Nanobody variants against Dictyostelium asparagine synthetase

This site on the probable glutamine-hydrolyzing asparagine synthetase of Dictyostelium discoideum mixes nonpolar side chains with aspartates and exposed backbone. A binder has to cover the nonpolar surface while giving partners to the polar groups it shields from water. The binder here is a nanobody. All structures and changes in binding come from computational prediction, not from experiment.

Target sequence: CGILAILNSLEEASKLRKKALSLSSRLRHRGPDWNGIYQSSDSILTHERLAIVGLENGAQPLLNEDETIALTVNGEIYNHEKLREDLVATGKHTFKTHSDCEPILHLYEDKGDDFVHMLDGDFAFVVYNKKANSFLAARDPIGVVPLYIGWHKDGSIWFSSEMKAIKDDCYKFQPFPPGHYFSSKTK

Starting nanobody: EVQLLESGGGEVQPGGSLRLSCAASGFTVSITFIFWYRQAPGKQREWVSIIWNQGRTYYAESVKGRFTISRDNAKNTLYLQMSSLRAEDTAVYYCVRGPKDLGQDYWGQGTLVTVKP

Numbering runs sequentially along each chain and follows no antibody scheme. At the start, CDR1 lies against target His117, Pro141 and Gly179, and CDR2 covers target Tyr78, Asp120, Gly121, Pro141 and Ile142. CDR3 pairs its backbone with the target strand around Tyr181. Each variant is made from the best design so far, called the baseline, and compared with it.

The first variant changes Phe35 to Asn in CDR1, where the phenyl ring rests against target Pro141 and Gly179. It ranks far better and becomes the baseline. Asn35 only grazes Pro141, but its neighbors gain contacts. Binder Phe33 meets target Val116 and forms a backbone hydrogen bond with His117, while binder Asn53 bonds to the backbone of target Met118. The bulky ring probably keeps the surrounding loops from settling onto the target.

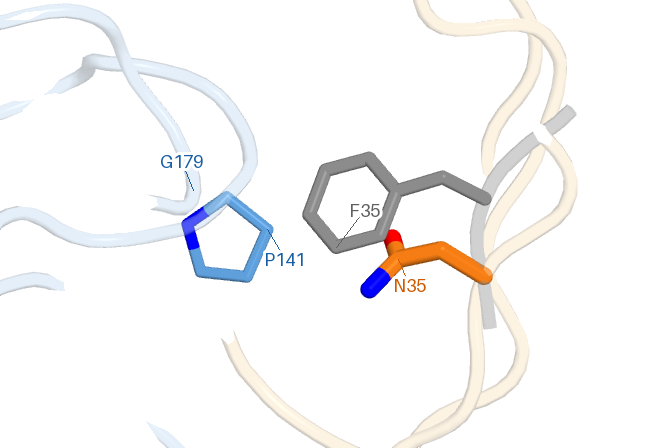
Phe35 to Asn near target Pro141 and Gly179, with the old side chain gray, the new one orange and target residues blue. Here and below, any dashes link polar atoms that lie close in one sampled model; a bond that most other predictions lack is treated as absent in the text.

Next comes Phe33 to His in CDR1. The phenylalanine touches target Val116, His117 and Pro141, and its backbone bonds to that of His117. This substitution is expected to reduce affinity and is dropped. His33 stays against His117 and adds hydrogen bonds to the target backbone at His117 and Leu119, but leaves Val116 and Pro141. The new bonds may not repay the cost of burying a polar imidazole.

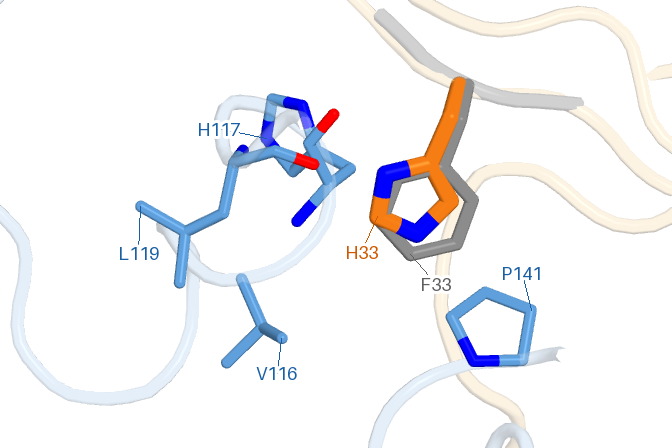
Phe33 to His, with target Val116, His117, Leu119 and Pro141.

In CDR3, Asp101 to Met replaces a short acidic side chain lying against target Tyr181. The variant ranks worse, so Asp101 stays. Methionine contacts target Tyr181 and Thr186, and binder Trp52 gains hydrogen bonds to target Leu119 and Asp120. However, binder Thr32 comes away from target His117, and binder Phe33 loses its Val116 contact and its backbone bond to His117. The longer side chain may tilt the binder at the expense of CDR1.

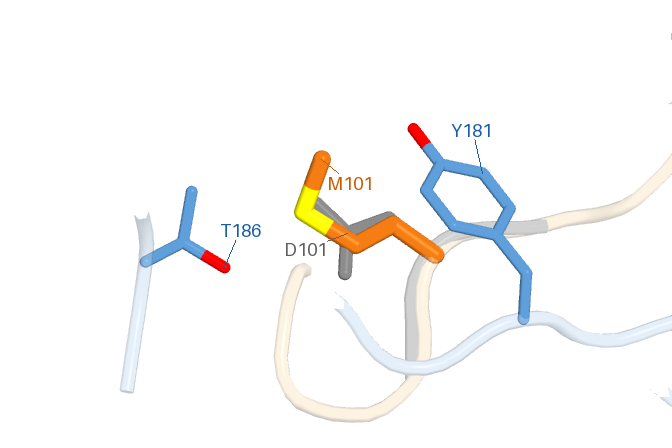
Asp101 to Met beside target Tyr181 and Thr186.

Phe33 to Thr puts a small hydroxyl-bearing residue in place of the ring that touches target Val116, His117 and Pro141. Predicted affinity is essentially unchanged, and the baseline keeps Phe33. Threonine retains the backbone pairing with His117 and adds another hydrogen bond to that backbone, while giving up the ring's packing. Binder Asn53 gains hydrogen bonds to target Asp120 as binder Arg56 loses its salt bridge there. These changes appear to cancel, which suggests that lost packing alone does not explain the histidine result.

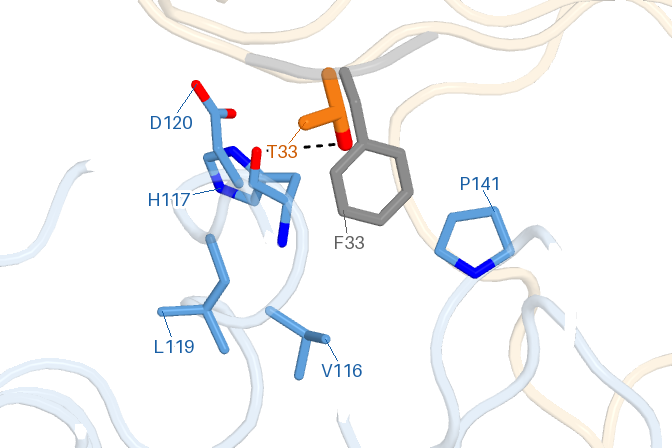
Phe33 to Thr among target Val116, His117, Leu119, Asp120 and Pro141.

Phe33 to Tyr adds a hydroxyl to the same ring beside target Val116, His117 and Pro141. This is expected to enhance affinity, and Tyr33 is carried forward. Tyrosine keeps the His117 backbone bond and lies against His117 and Pro141, though no longer Val116. Binder Pro99 also loses contact with His117. No new hydrogen bond appears, so the contacts do not explain the gain.

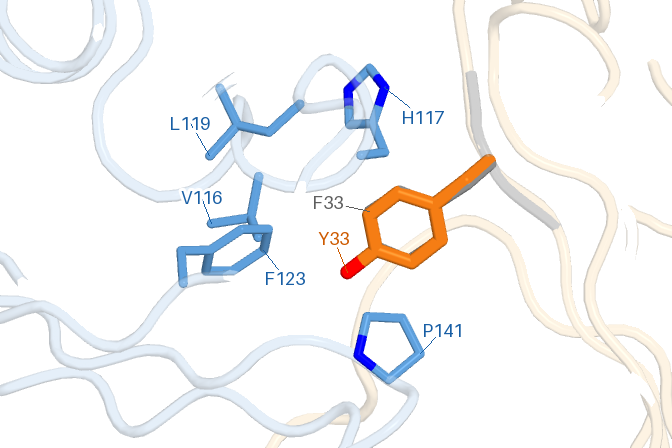
Phe33 to Tyr, with target Val116, His117, Leu119, Phe123 and Pro141.

A CDR2 variant combines Asn53 to Thr with Gln54 to Arg. Asn53 bonds to the target backbone at His117 and Met118 and touches Asp120. Gln54 rests on target Asn79 and bonds through its own backbone to Asp120. The pair probably ranks worse and is set aside. Thr53 simply touches Met118, while Arg54 lies against target Tyr78 and forms a salt bridge with Asp120. That bridge may not make up for the lost hydrogen bonds, but the effects of the two substitutions cannot be separated.

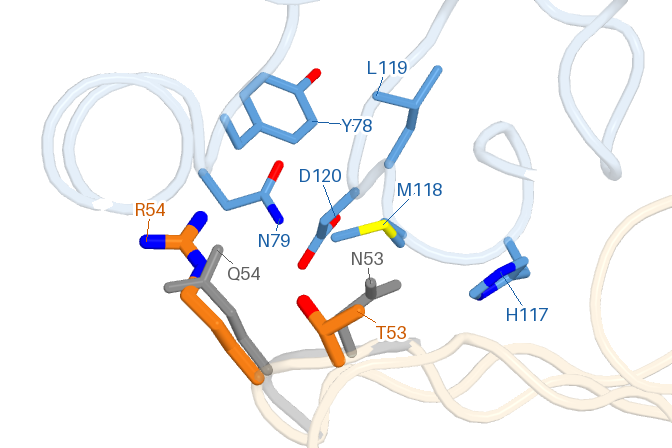
Asn53 to Thr and Gln54 to Arg near target Tyr78, Asn79, His117, Met118 and Asp120.

Pro99 to Met and Asp101 to Phe come together in CDR3. Pro99 sits against target Val116, His180 and Tyr181, and Asp101 touches Tyr181 and, in this baseline, bonds to target Thr186. A large drop in affinity is expected, and neither is kept. The binder shifts on the target, with Met99 against Val116, His117 and Tyr181, and Phe101 reaching Ile149, Trp151, Pro177 and Phe182. Both pair with the Tyr181 backbone, but binder Tyr33 loses its His117 backbone bond and its Pro141 contact. Removing a rigid proline while adding a large ring plausibly realigns CDR3 along the strand and displaces CDR1.

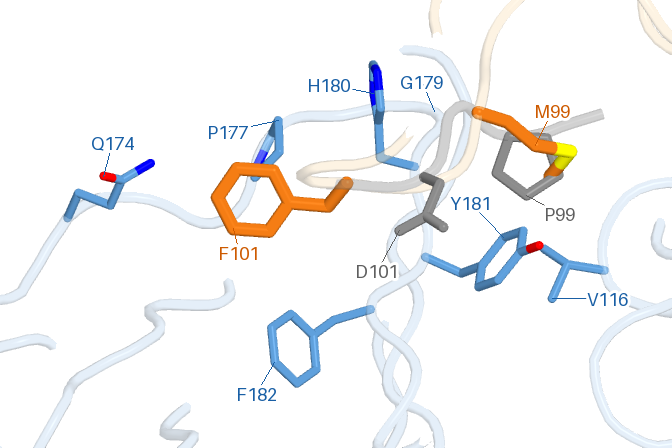
Pro99 to Met and Asp101 to Phe, with target Val116, Pro177, His180, Tyr181 and Phe182.

Another CDR2 variant joins Asn53 to Ser with Arg56 to Trp. Asn53 bonds to the backbone of target His117 and Met118, while Arg56 leans on target Tyr78 and forms a salt bridge with Asp120. The result ranks far worse, and the baseline stands. The binder cannot be placed reliably on the target, so its new contacts cannot be interpreted. A rigid indole might fit poorly beside Tyr78, but this variant alone cannot assign the loss to either substitution.

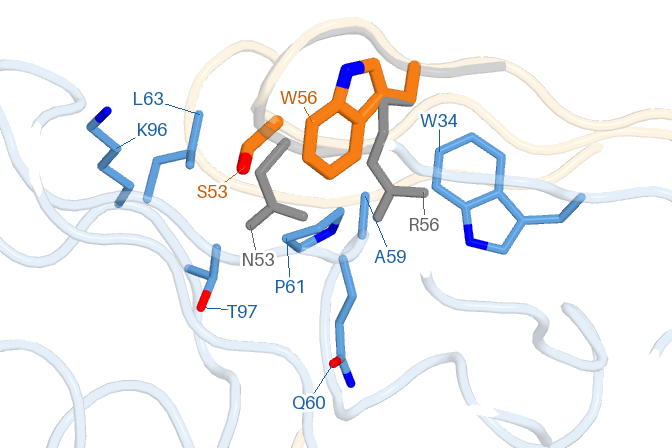
Asn53 to Ser and Arg56 to Trp, with the old binder overlaid on the new pose near target Trp34, Ala59, Gln60, Pro61, Leu63, Lys96 and Thr97.

Asn53 to Ser is then paired with Asp101 to Ser. The asparagine again starts out bonded to the target backbone at His117 and Met118, and the aspartate contacts target Tyr181 and Thr186. This combination ranks better, and both serines enter the baseline. Ser53 hydrogen-bonds to target Asn79 and Asp120, with a further bond from its backbone to Asp120, and Ser101 stays against Tyr181. Binder Tyr33 gains contact with target Leu119 and binder Pro99 with His117, while binder Arg56 leaves Tyr78 and Asp120. The polar network around Ser53 may help, though either serine could be responsible. The outcome also makes Trp56 the likelier cause of the preceding loss.

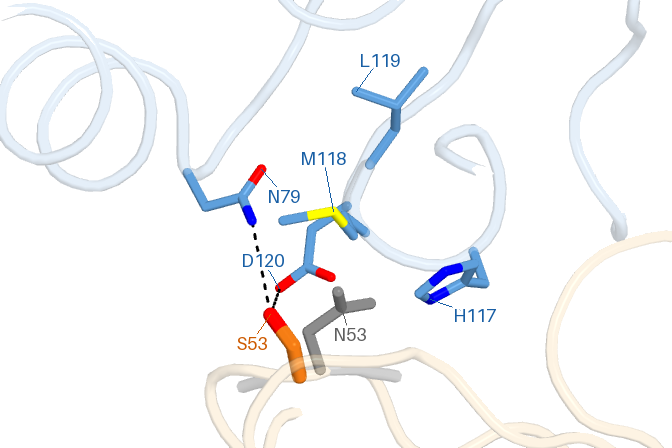
Asn53 to Ser among target Asn79, His117, Met118, Leu119 and Asp120.

Ile31 to Phe enlarges a CDR1 residue that only skims target His117 and Met118. The ranking stays about level, and Ile31 is retained. Phenylalanine makes just as little contact, so this side chain seems too peripheral for the added bulk to matter.

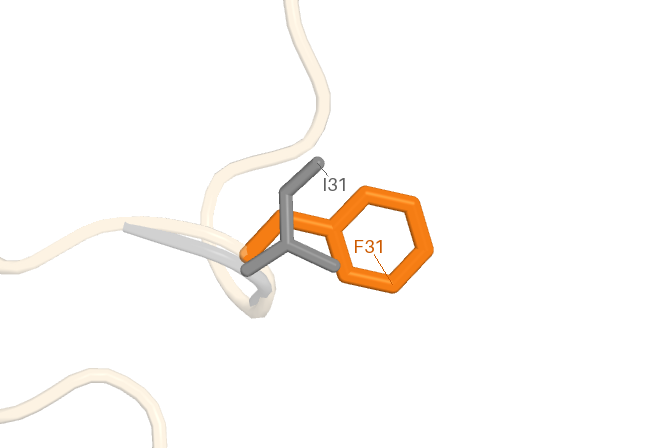
Ile31 to Phe, with no target residue near enough to be drawn.

Ile50 to Val and Trp52 to Tyr shrink two CDR2 side chains. In the baseline, Ile50 touches target Pro141, and Trp52 covers target Asp120, Gly121 and Pro141. Together they are expected to enhance affinity slightly, and both are adopted. Val50 meets target Ile142. Tyr52 lies against target Tyr78, Asp120 and Pro141 and bonds to the Gly121 backbone, and binder Arg56 returns to Tyr78. In exchange, binder Thr32 loses its hydrogen bonds to target His117 and binder Tyr33 leaves Leu119, which may be why the gain is small.

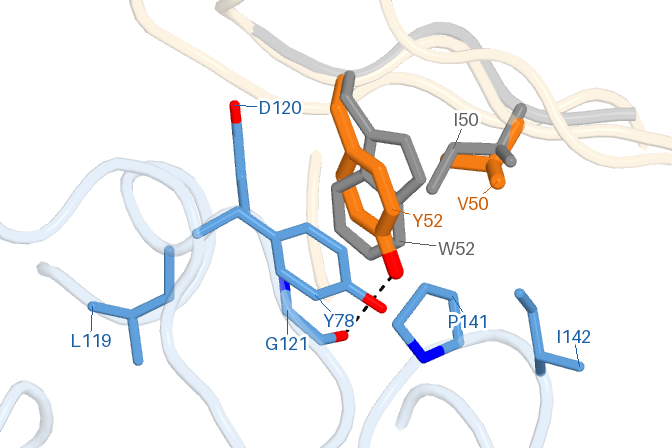
Ile50 to Val and Trp52 to Tyr, with target Tyr78, Asp120, Gly121, Pro141 and Ile142.

Pro99 to Met now accompanies Leu102 to Ile. Pro99 contacts target Val116, His117, His180 and Tyr181. Leu102 nestles against target Pro177, His180 and Phe182 and pairs with the Tyr181 backbone. The variant ranks worse and is not carried forward. Met99 leaves His117 and extends to target Phe123, Ala138 and Gly179, while Ile102 keeps the leucine's contacts and adds packing against Phe176 and Tyr181. Binder Lys100 loses contact with target His180. The broader contacts do not account for the decline. Losing proline's rigidity or adding a beta branch may make the bound loop shape less favorable.

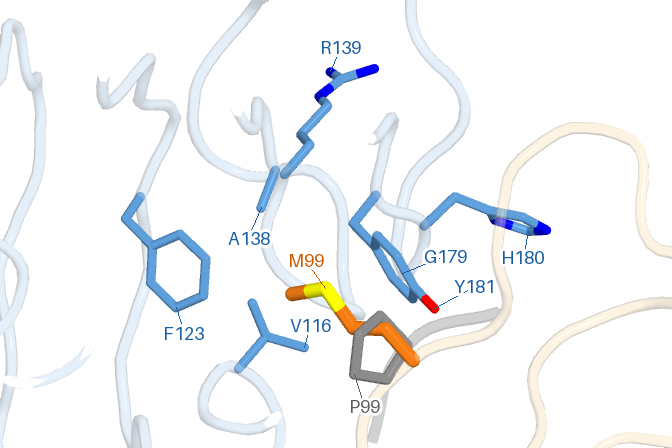
Pro99 to Met near target Val116, Phe123, Ala138, Gly179, His180 and Tyr181.

Arg56 to Leu removes the charge from a CDR2 residue that now touches only target Tyr78. No appreciable change in affinity is expected, and Arg56 remains. Leucine rests on the same ring, suggesting that in this baseline the position supplies mainly aliphatic surface.

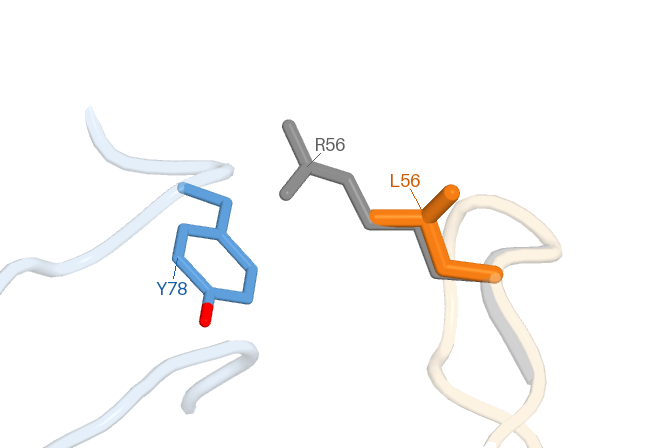
Arg56 to Leu beside target Tyr78.

Asn35 to Val replaces the CDR1 amide that lightly brushes target Pro141. It ranks on a par with the baseline, which keeps Asn35. Valine makes fuller contact with Pro141, binder Thr32 regains its hydrogen bonds to target His117, and binder Tyr33 again meets Leu119. Since these bring no clear advantage, modest size seems to matter more than polarity at position 35.

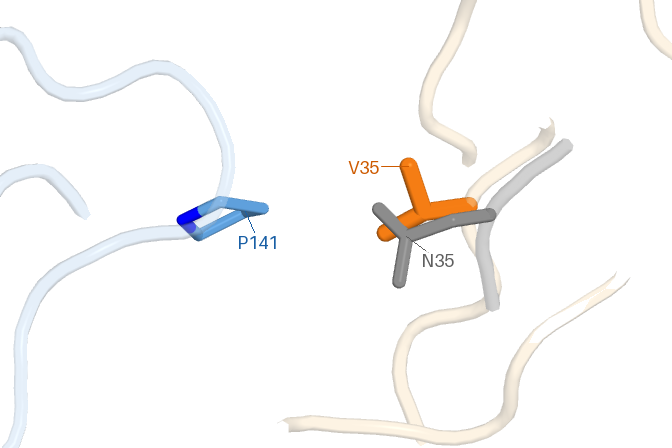
Asn35 to Val beside target Pro141.

The best design overall carries Tyr33, Asn35, Val50, Tyr52, Ser53 and Ser101. It ranks far better than the start, and its interface is predicted with confidence.

Final nanobody: EVQLLESGGGEVQPGGSLRLSCAASGFTVSITYINWYRQAPGKQREWVSVIYSQGRTYYAESVKGRFTISRDNAKNTLYLQMSSLRAEDTAVYYCVRGPKSLGQDYWGQGTLVTVKP

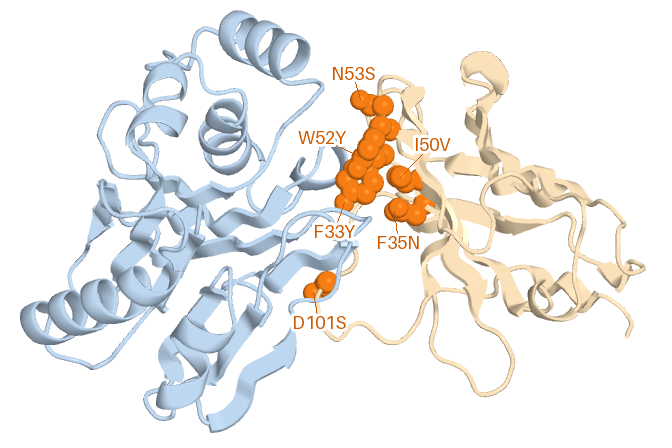
The final complex, with the target pale blue, the binder pale orange and side chains that differ from the start as orange spheres.

The predictions favor a binder that holds this site with all three loops. In CDR1, position 33 pairs with the backbone of target His117, and tyrosine is the preferred side chain among those tried. Position 35 does best with a compact residue such as Asn or Val. In CDR2, the favored arrangement has Val50, Tyr58 and framework Trp47 around target Ile142, Tyr52 bonding to the target Gly121 backbone, and Ser53 and Gln54 engaging target Asn79 and Asp120. Position 56 accepts Arg or Leu against target Tyr78.

In CDR3, the favored design keeps Arg97 in a salt bridge with target Asp114, Pro99 against target Val116, and a small polar residue at 101. The backbones of Lys100 and Leu102 pair with the target strand from Gly179 to Tyr181. The predictions disfavor Phe35, His33 and Met101. Trp56 and Met99 also look unfavorable, although they, like the preferred residues at 50, 52, 53 and 101, are judged only in pairs. Overall, they favor side chains that let the loops sit close to the target backbone over larger ones that merely touch more of the surface.